# Mutations at a nanobody interface with nucleoside 2-deoxyribosyltransferase

Target, nucleoside 2-deoxyribosyltransferase: MTARIYLAGPEVFLPDARRLGEAKRALCGAHGMVGVFPLDGEIDLGGLSPRAQGRAIYQADVAMMRRCDLIIANLTPFRGPSADVGTTFELGFMTALGKPALAYSNCARNFTDRLSAADPRGAHRRADGQLADGNGLAIEEFDMFDNLMLHGALGEGDLFLHQAAAGEDYTDLTAFETCVKAARRLFP

Starting nanobody: QVQLVESGGGLVQAGGSLRLSCAASGNLGTLNLVGWYRQTPGSQRELVATIWYVIGNFAGNTNYVDSVKGRFTISGDNAKNTVYLQMSSLKPEDTAVYYCNLVRYGKSISDSYEYWGQGTQVTVSS

Modelled complex:
Amino acid sequence: MTARIYLAGPEVFLPDARRLGEAKRALCGAHGMVGVFPLDGEIDLGGLSPRAQGRAIYQADVAMMRRCDLIIANLTPFRGPSADVGTTFELGFMTALGKPALAYSNCARNFTDRLSAADPRGAHRRADGQLADGNGLAIEEFDMFDNLMLHGALGEGDLFLHQAAAGEDYTDLTAFETCVKAARRLFP
Amino acid sequence: QVQLVESGGGLVQAGGSLRLSCAASGNLGTLNLVGWYRQTPGSQRELVATIWYVIGNFAGNTNYVDSVKGRFTISGDNAKNTVYLQMSSLKPEDTAVYYCNLVRYGKSISDSYEYWGQGTQVTVSS
């Protein structure tokens, strides 16, 4: 039985989303597994309101996740200092189903550092000792890649960090292929 | 440097079959998108079919333009680093020069280089 991998990440929002999804599926195939990229599904959206279209896409993605044996999540920060919110939901969904989860990021910088750098005024200690940004918002200090719910959802050795070259944050496949090799070892 | 050599073109009657071959040599990437394009005089090259090649293994991911679906099949032979286009139920409108194309990718999908073969003529008589 060939393992099916749900391929989560912000890639679906990129101009080259289809080509990137094709490349990821090809890497999975070369390692004896089947990649399932969210744009692979065909959904009849004809006659639906925009909200109904979004709900239909949601249901199709849920059905895909239920048919997959594991998730590989691209947690590279997207539209801010943290991972794509849709991807984080998919990671939580798959782990709640009891399915293995692997993840990677093409940004190796940890969460504290990313939050501190997001405001040009930097970070400072509040009177209660809490690290905070220039707006006074608390900055997590758990020595984790991202919000504790995301990092904590992953087992030891299931998160792969890579620093991509400038402009390749979402197109570099080095850490993704590492995840595929790790997935192969889980599903021999 | 990658070199692509097409073969298998020729003259065939409508309804017939033909198999094109594209032998790839040189320094292939870890990831390659290999395909067939065709061109008639005065037109731009049209994509016909693609297949992904990861070094040492064809991944089985294929795509076709709608006009050839069900009639043409793209496939590969890992041992020969060769991609085939099996053309069946040929029509006069399939007459064109067919080009093999390979896009070699680096570690990032945004880092690519494109190669073309010399082309092979396919002529479908009515």

Residues are numbered sequentially along each chain, not by an antibody convention. All structures and binding outcomes here are computed, and none has been measured.

The site combines a target helix, including R19 to A30, with a target loop around E168 to T171. On the helix, binder L31 rests against L27, binder L33 and Y105 meet R19, and the CDR2 residues W52, V54 and A59 cover the face from R19 to A30. Binder residues 107 to 110, in CDR3, run alongside the loop. Each mutant is built on and compared with the current lead, initially the starting nanobody.

## CDR1 and CDR3 at target R19 and the loop

With L33D/K107S in place, predicted binding falls sharply. In the lead, binder L33 packs against target R19, and binder K107 forms a backbone hydrogen bond with target L173. The mutant has no reliable pose. Replacing a packing leucine with a short, charged side chain may be costly, but the two effects cannot be separated.

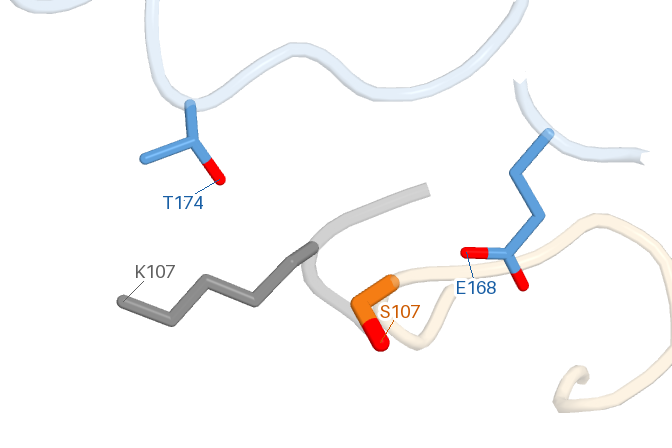
K107S is overlaid on the lead's pose near target E168 and T174, with the old side chain gray, the new one orange and target residues blue. The close-ups each come from a single predicted structure, whose polar contacts are dashed; the text goes by what most predictions agree on, which may be fewer bonds.

The G106K mutant plausibly binds about as well as the lead, according to the prediction. Neither glycine nor lysine makes a lasting target contact here. Elsewhere, binder I109 gains packing with target L173, while binder D111 comes close to the like-charged target E168. These shifts may offset each other, and the mutation is not kept.

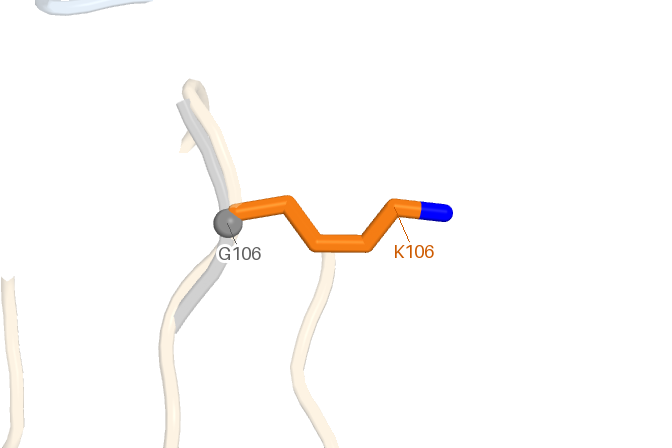
G106K is shown with no target residue near enough to draw.

In the S108G variant, modelled binding is far weaker than in the lead. Binder S108 packs against target E168 and hydrogen bonds to target T171, including its backbone. With glycine, no dependable pose emerges. Losing the hydroxyl and adding flexibility probably loosens this stretch of CDR3.

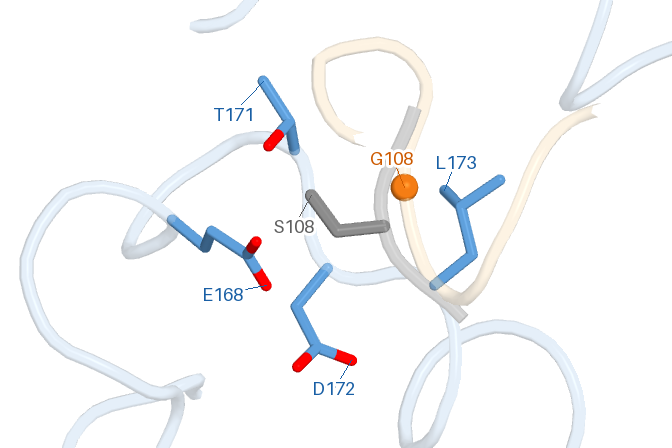
S108G is shown with target E168, T171, D172 and L173.

L33R pushes predicted binding steeply downward. The leucine's packing on target R19 gives way to an uncertain pose. Arginine could repel R19, but the mutant carrying aspartate here also fares badly, so a need for nonpolar packing is the inference that fits both.

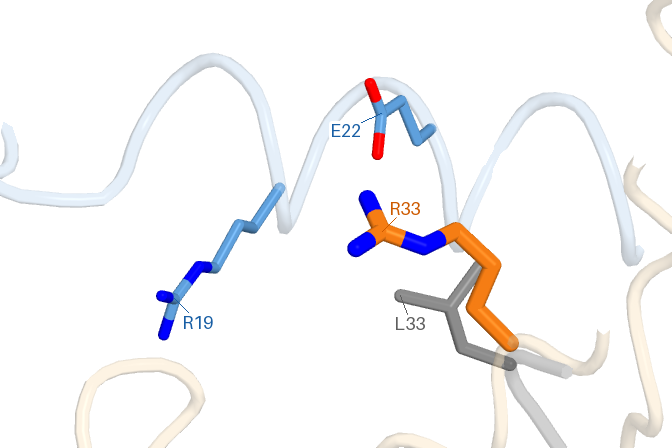
L33R is shown with target R19 and E22.

## The edges of the helix and the CDR3 contacts

A59M, applied to this binder, yields a tighter predicted complex. Binder A59 touches target A26, whereas methionine reaches target G29 and A30. These small residues leave an exposed patch of helix that a long, flexible, nonpolar side chain can plausibly cover. The mutant becomes the current lead.

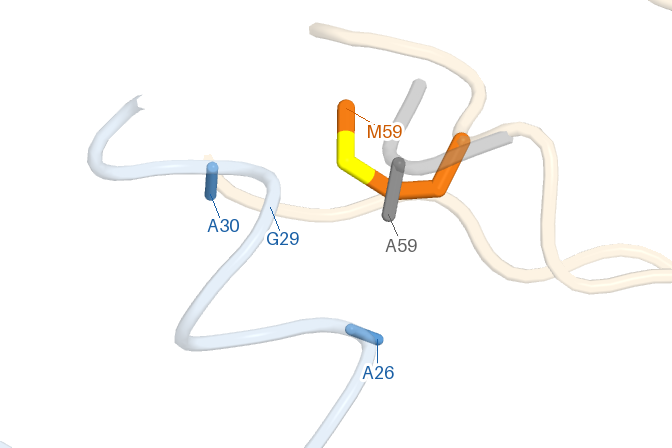
A59M is shown with target A26, G29 and A30.

With Y105H/K107R in place, computed binding drops a long way. The lead has hydrogen bonds from binder Y105 to target R19 and from the binder K107 backbone to target L173, but the mutant cannot be placed with confidence. Histidine may be too short to replace tyrosine, or arginine may fit poorly beside the loop. Neither is tested alone.

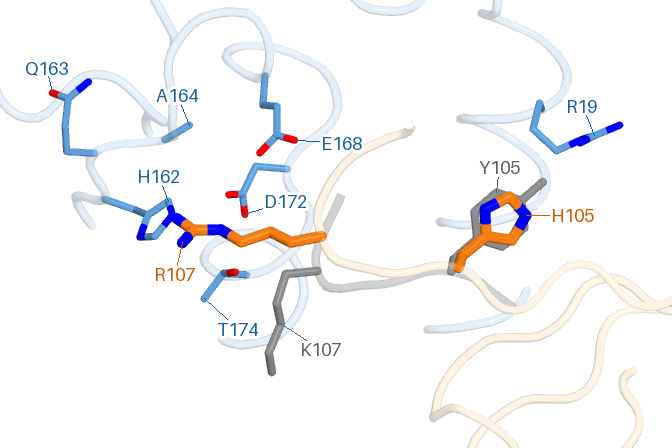
Y105H/K107R is overlaid on the lead's pose, with target R19, H162 to A164, E168, D172 and T174.

The prediction suggests that T30R improves binding. Binder T30 has no consistent partner, while arginine forms a salt bridge with target E177, on a second helix beyond the loop. Its length and positive charge appear to extend the interface to this acidic residue. T30R joins A59M in the lead.

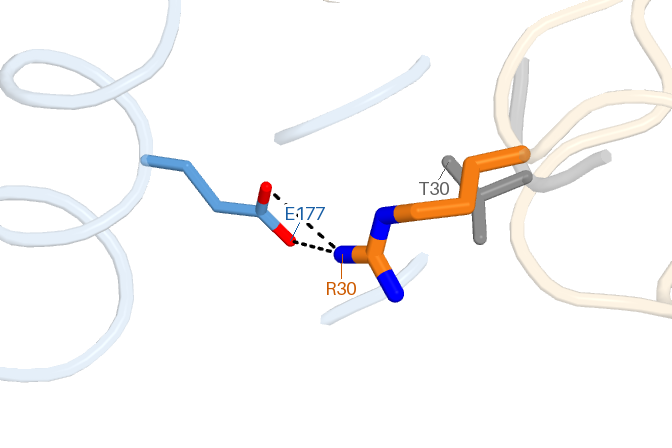
T30R is shown with target E177.

In the N57R variant, the predicted association is much weaker than in the lead. Binder N57 makes no persistent target contact, yet arginine here leaves the pose unresolved. The contacts do not explain this loss, which cautions against assuming that a noncontacting position is free to change.

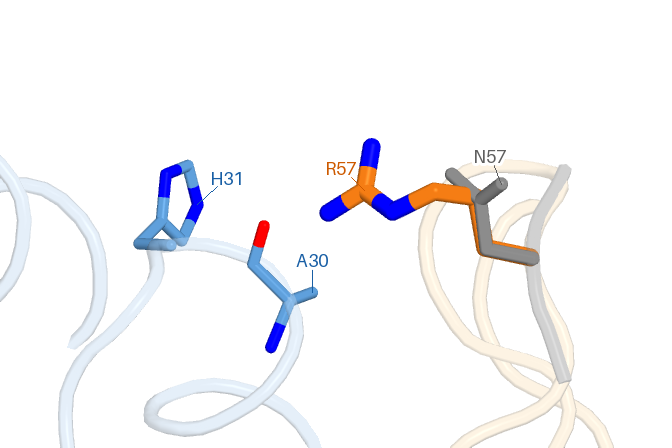
N57R is overlaid on the lead's pose near target A30 and H31.

I109Q sends expected binding far downward. Binder I109 packs against target R19, L20 and T171 and shares a backbone hydrogen bond with T171, linking helix and loop. The glutamine mutant has no convincing pose. A polar amide is probably ill suited to a space formed partly by leucine and the aliphatic stem of arginine.

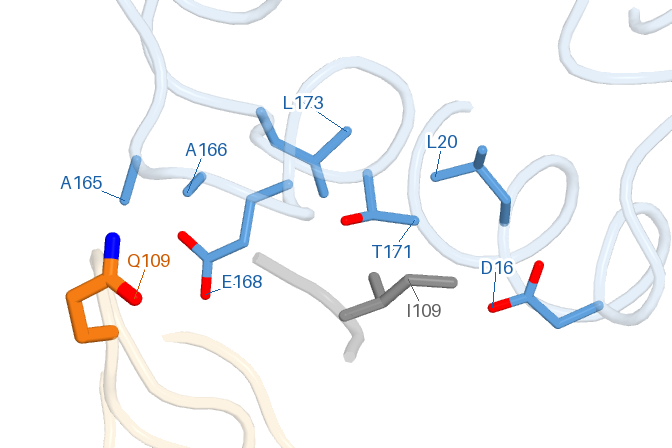
I109Q is overlaid on the lead's pose, with target residues including D16, L20, T171 and L173.

## Around target E177 and along the helix face

L28F/I55Y gives a binder that is predicted to hold the target more tightly. Binder I55 only grazes target A30, H31 and E177, whereas tyrosine packs against E177 and hydrogen bonds to it. Binder position 28 has no stable contact before or after. Packing on target L27 also passes from binder V54 to binder L31. Tyrosine offers the more visible explanation, although this pair does not isolate it. Both mutations enter the lead.

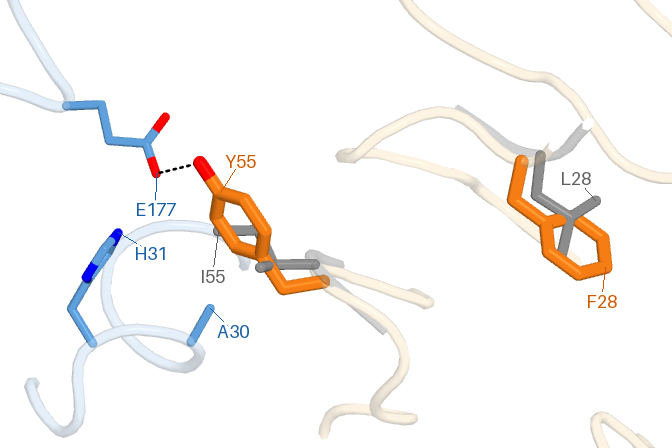
The L28F/I55Y mutant is shown near target A30, H31 and E177.

With Y55R in place, predicted binding falls. Arginine replaces the tyrosine's packing and hydrogen bond with a salt bridge to target E177, but it also approaches the positively charged target K181. Binder S110 loses the hydrogen bond it makes to target E168 in the lead. The salt bridge apparently does not make up for the lost contacts and the nearby like charge.

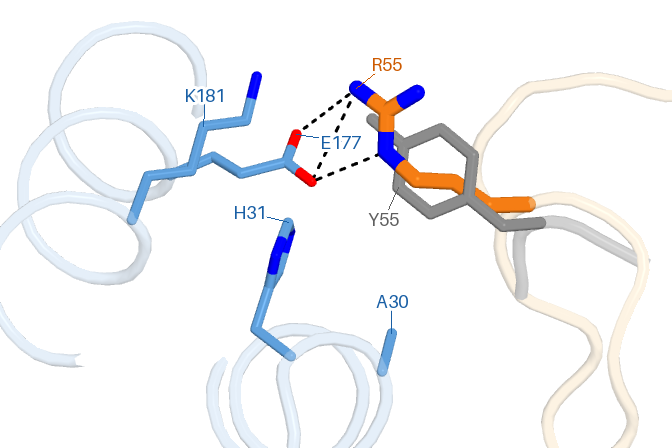
Y55R is shown with target A30, H31, E177 and K181.

The M59A/I109L mutant is expected to bind less well than the lead. Returning to alanine removes the packing on target G29 and A30. Leucine retains the contacts with target R19 and L20 and the backbone bond to T171, while trading packing on T171 for target A23 and L173. The earlier gain from A59M suggests that losing methionine contributes, and leucine's own effect remains unknown.

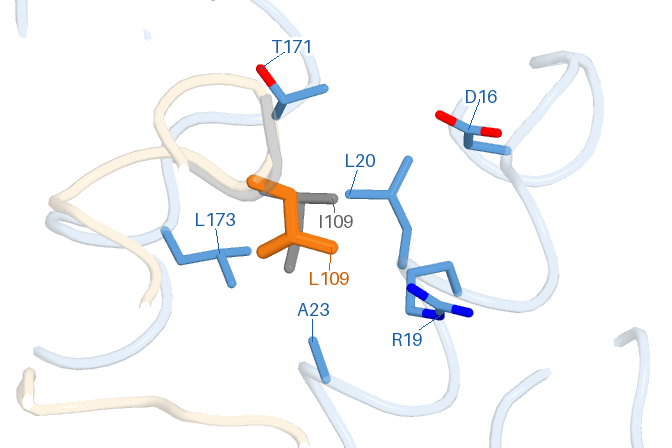
I109L is shown with target D16, R19, L20, A23, T171 and L173.

In the Y55N/M59A variant, computed binding is weaker than in the lead. Binder N55 only brushes target E177, and binder A59 makes marginal contact with target A26 in place of methionine's packing on G29 and A30. Both shorter side chains seem to lack the necessary reach, though their shares of the loss are unclear.

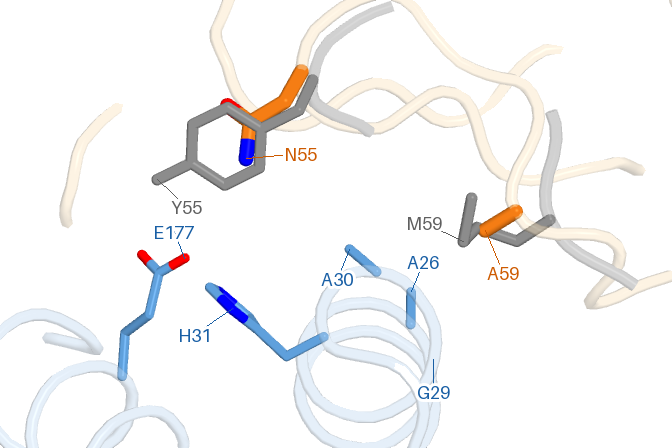
Y55N/M59A is shown with target A26, G29, A30, H31 and E177.

## Across the helices and the loop

V54K/S110F drives predicted binding sharply down. In the lead, binder V54 lies against target A26 and A30, and binder S110 hydrogen bonds to target E168. No trustworthy pose is found for the mutant. Lysine brings charge to a nonpolar patch, and phenylalanine replaces a small hydrogen bond donor with a bulky ring, so either could be responsible.

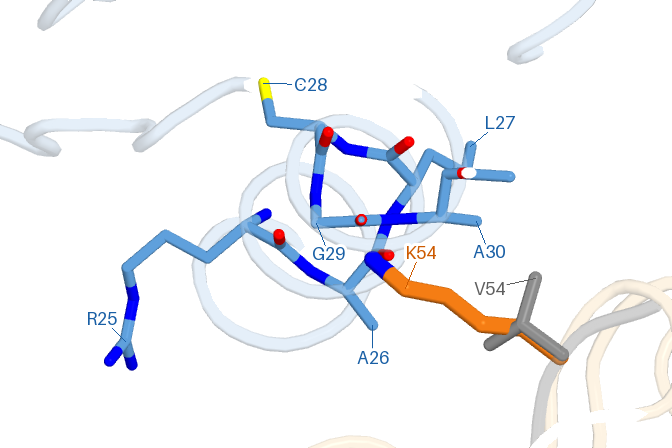
V54K is overlaid on the lead's pose beside target R25 to A30.

Y55N, applied alone, yields a far looser predicted complex. Asparagine again scarcely reaches target E177, giving up the tyrosine's packing and hydrogen bond. Binder R30 also comes near the like-charged target K181, and binder S110 loses its bond to target E168. This supports a role for tyrosine itself. The contacts do not clearly explain why the loss exceeds that of Y55N/M59A.

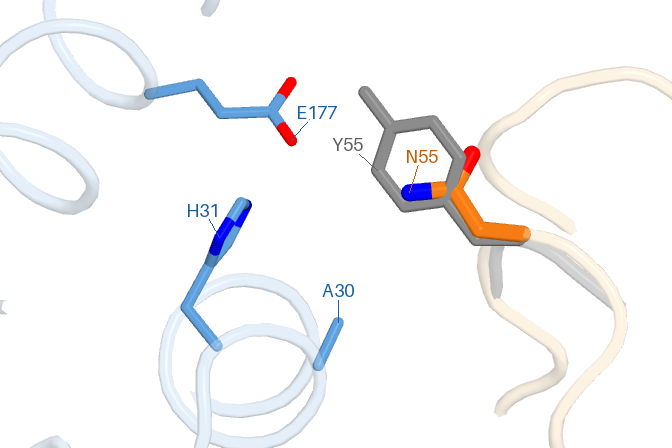
Y55N is shown with target A30, H31 and E177.

With R30L/Y105E in place, modelled binding falls heavily. The lead links binder R30 to target E177 by a salt bridge and binder Y105 to target R19 by a hydrogen bond, while the mutant has no credible pose. Leucine cannot form the salt bridge. Glutamate could in principle pair with R19, but any such benefit does not rescue this combination.

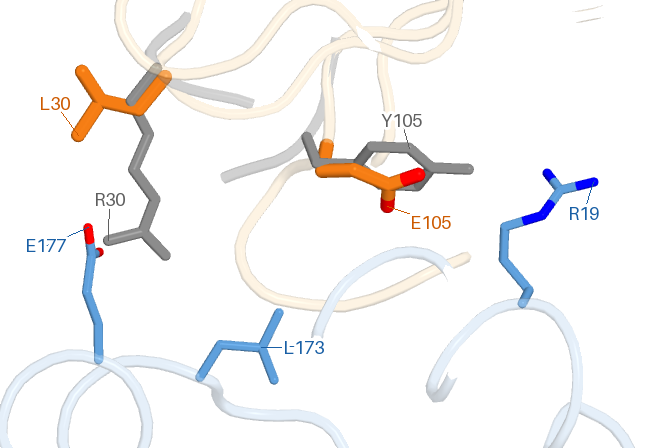
R30L/Y105E is overlaid on the lead's pose, with target R19, L173 and E177.

## The resulting interface

The best design carries L28F/T30R/I55Y/A59M. It has a confidently modelled interface and is predicted to bind far better than the starting nanobody.

Final nanobody: QVQLVESGGGLVQAGGSLRLSCAASGNFGRLNLVGWYRQTPGSQRELVATIWYVYGNFMGNTNYVDSVKGRFTISGDNAKNTVYLQMSSLKPEDTAVYYCNLVRYGKSISDSYEYWGQGTQVTVSS

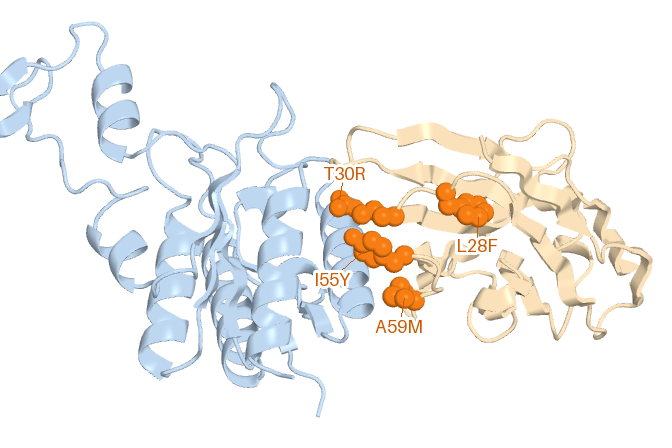
The whole final complex is shown with the target pale blue, the binder pale orange and the side chains that differ from the start as orange spheres.

The predictions favor nonpolar coverage of the target helix from R19 to A30. Binder L33 packs on R19, W52 spans R19 to A26, L31 meets L27, V54 covers A26 and A30, and a longer side chain at 59, here methionine, reaches G29 and A30. Binder I109 joins this surface to the loop, where a hydrophobic side chain appears preferable to a polar one.

Along the loop, they favor retaining the backbone hydrogen bonds of binder 107 and 109 and small hydroxyl side chains at 108 and 110, which engage target T171 and E168. Binder Y105 supplies a hydrogen bond to target R19. The evidence for 54, 105, 107 and 110 comes only from paired mutations, and the contribution of binder F28 is unresolved.

At target E177, the favored arrangement is a salt bridge from binder R30 together with packing and a hydrogen bond from binder Y55. The predictions argue against charge at binder 33, arginine at 57, glycine at 108, glutamine at 109, and replacing Y55 with either a short amide or an arginine that lies close to target K181.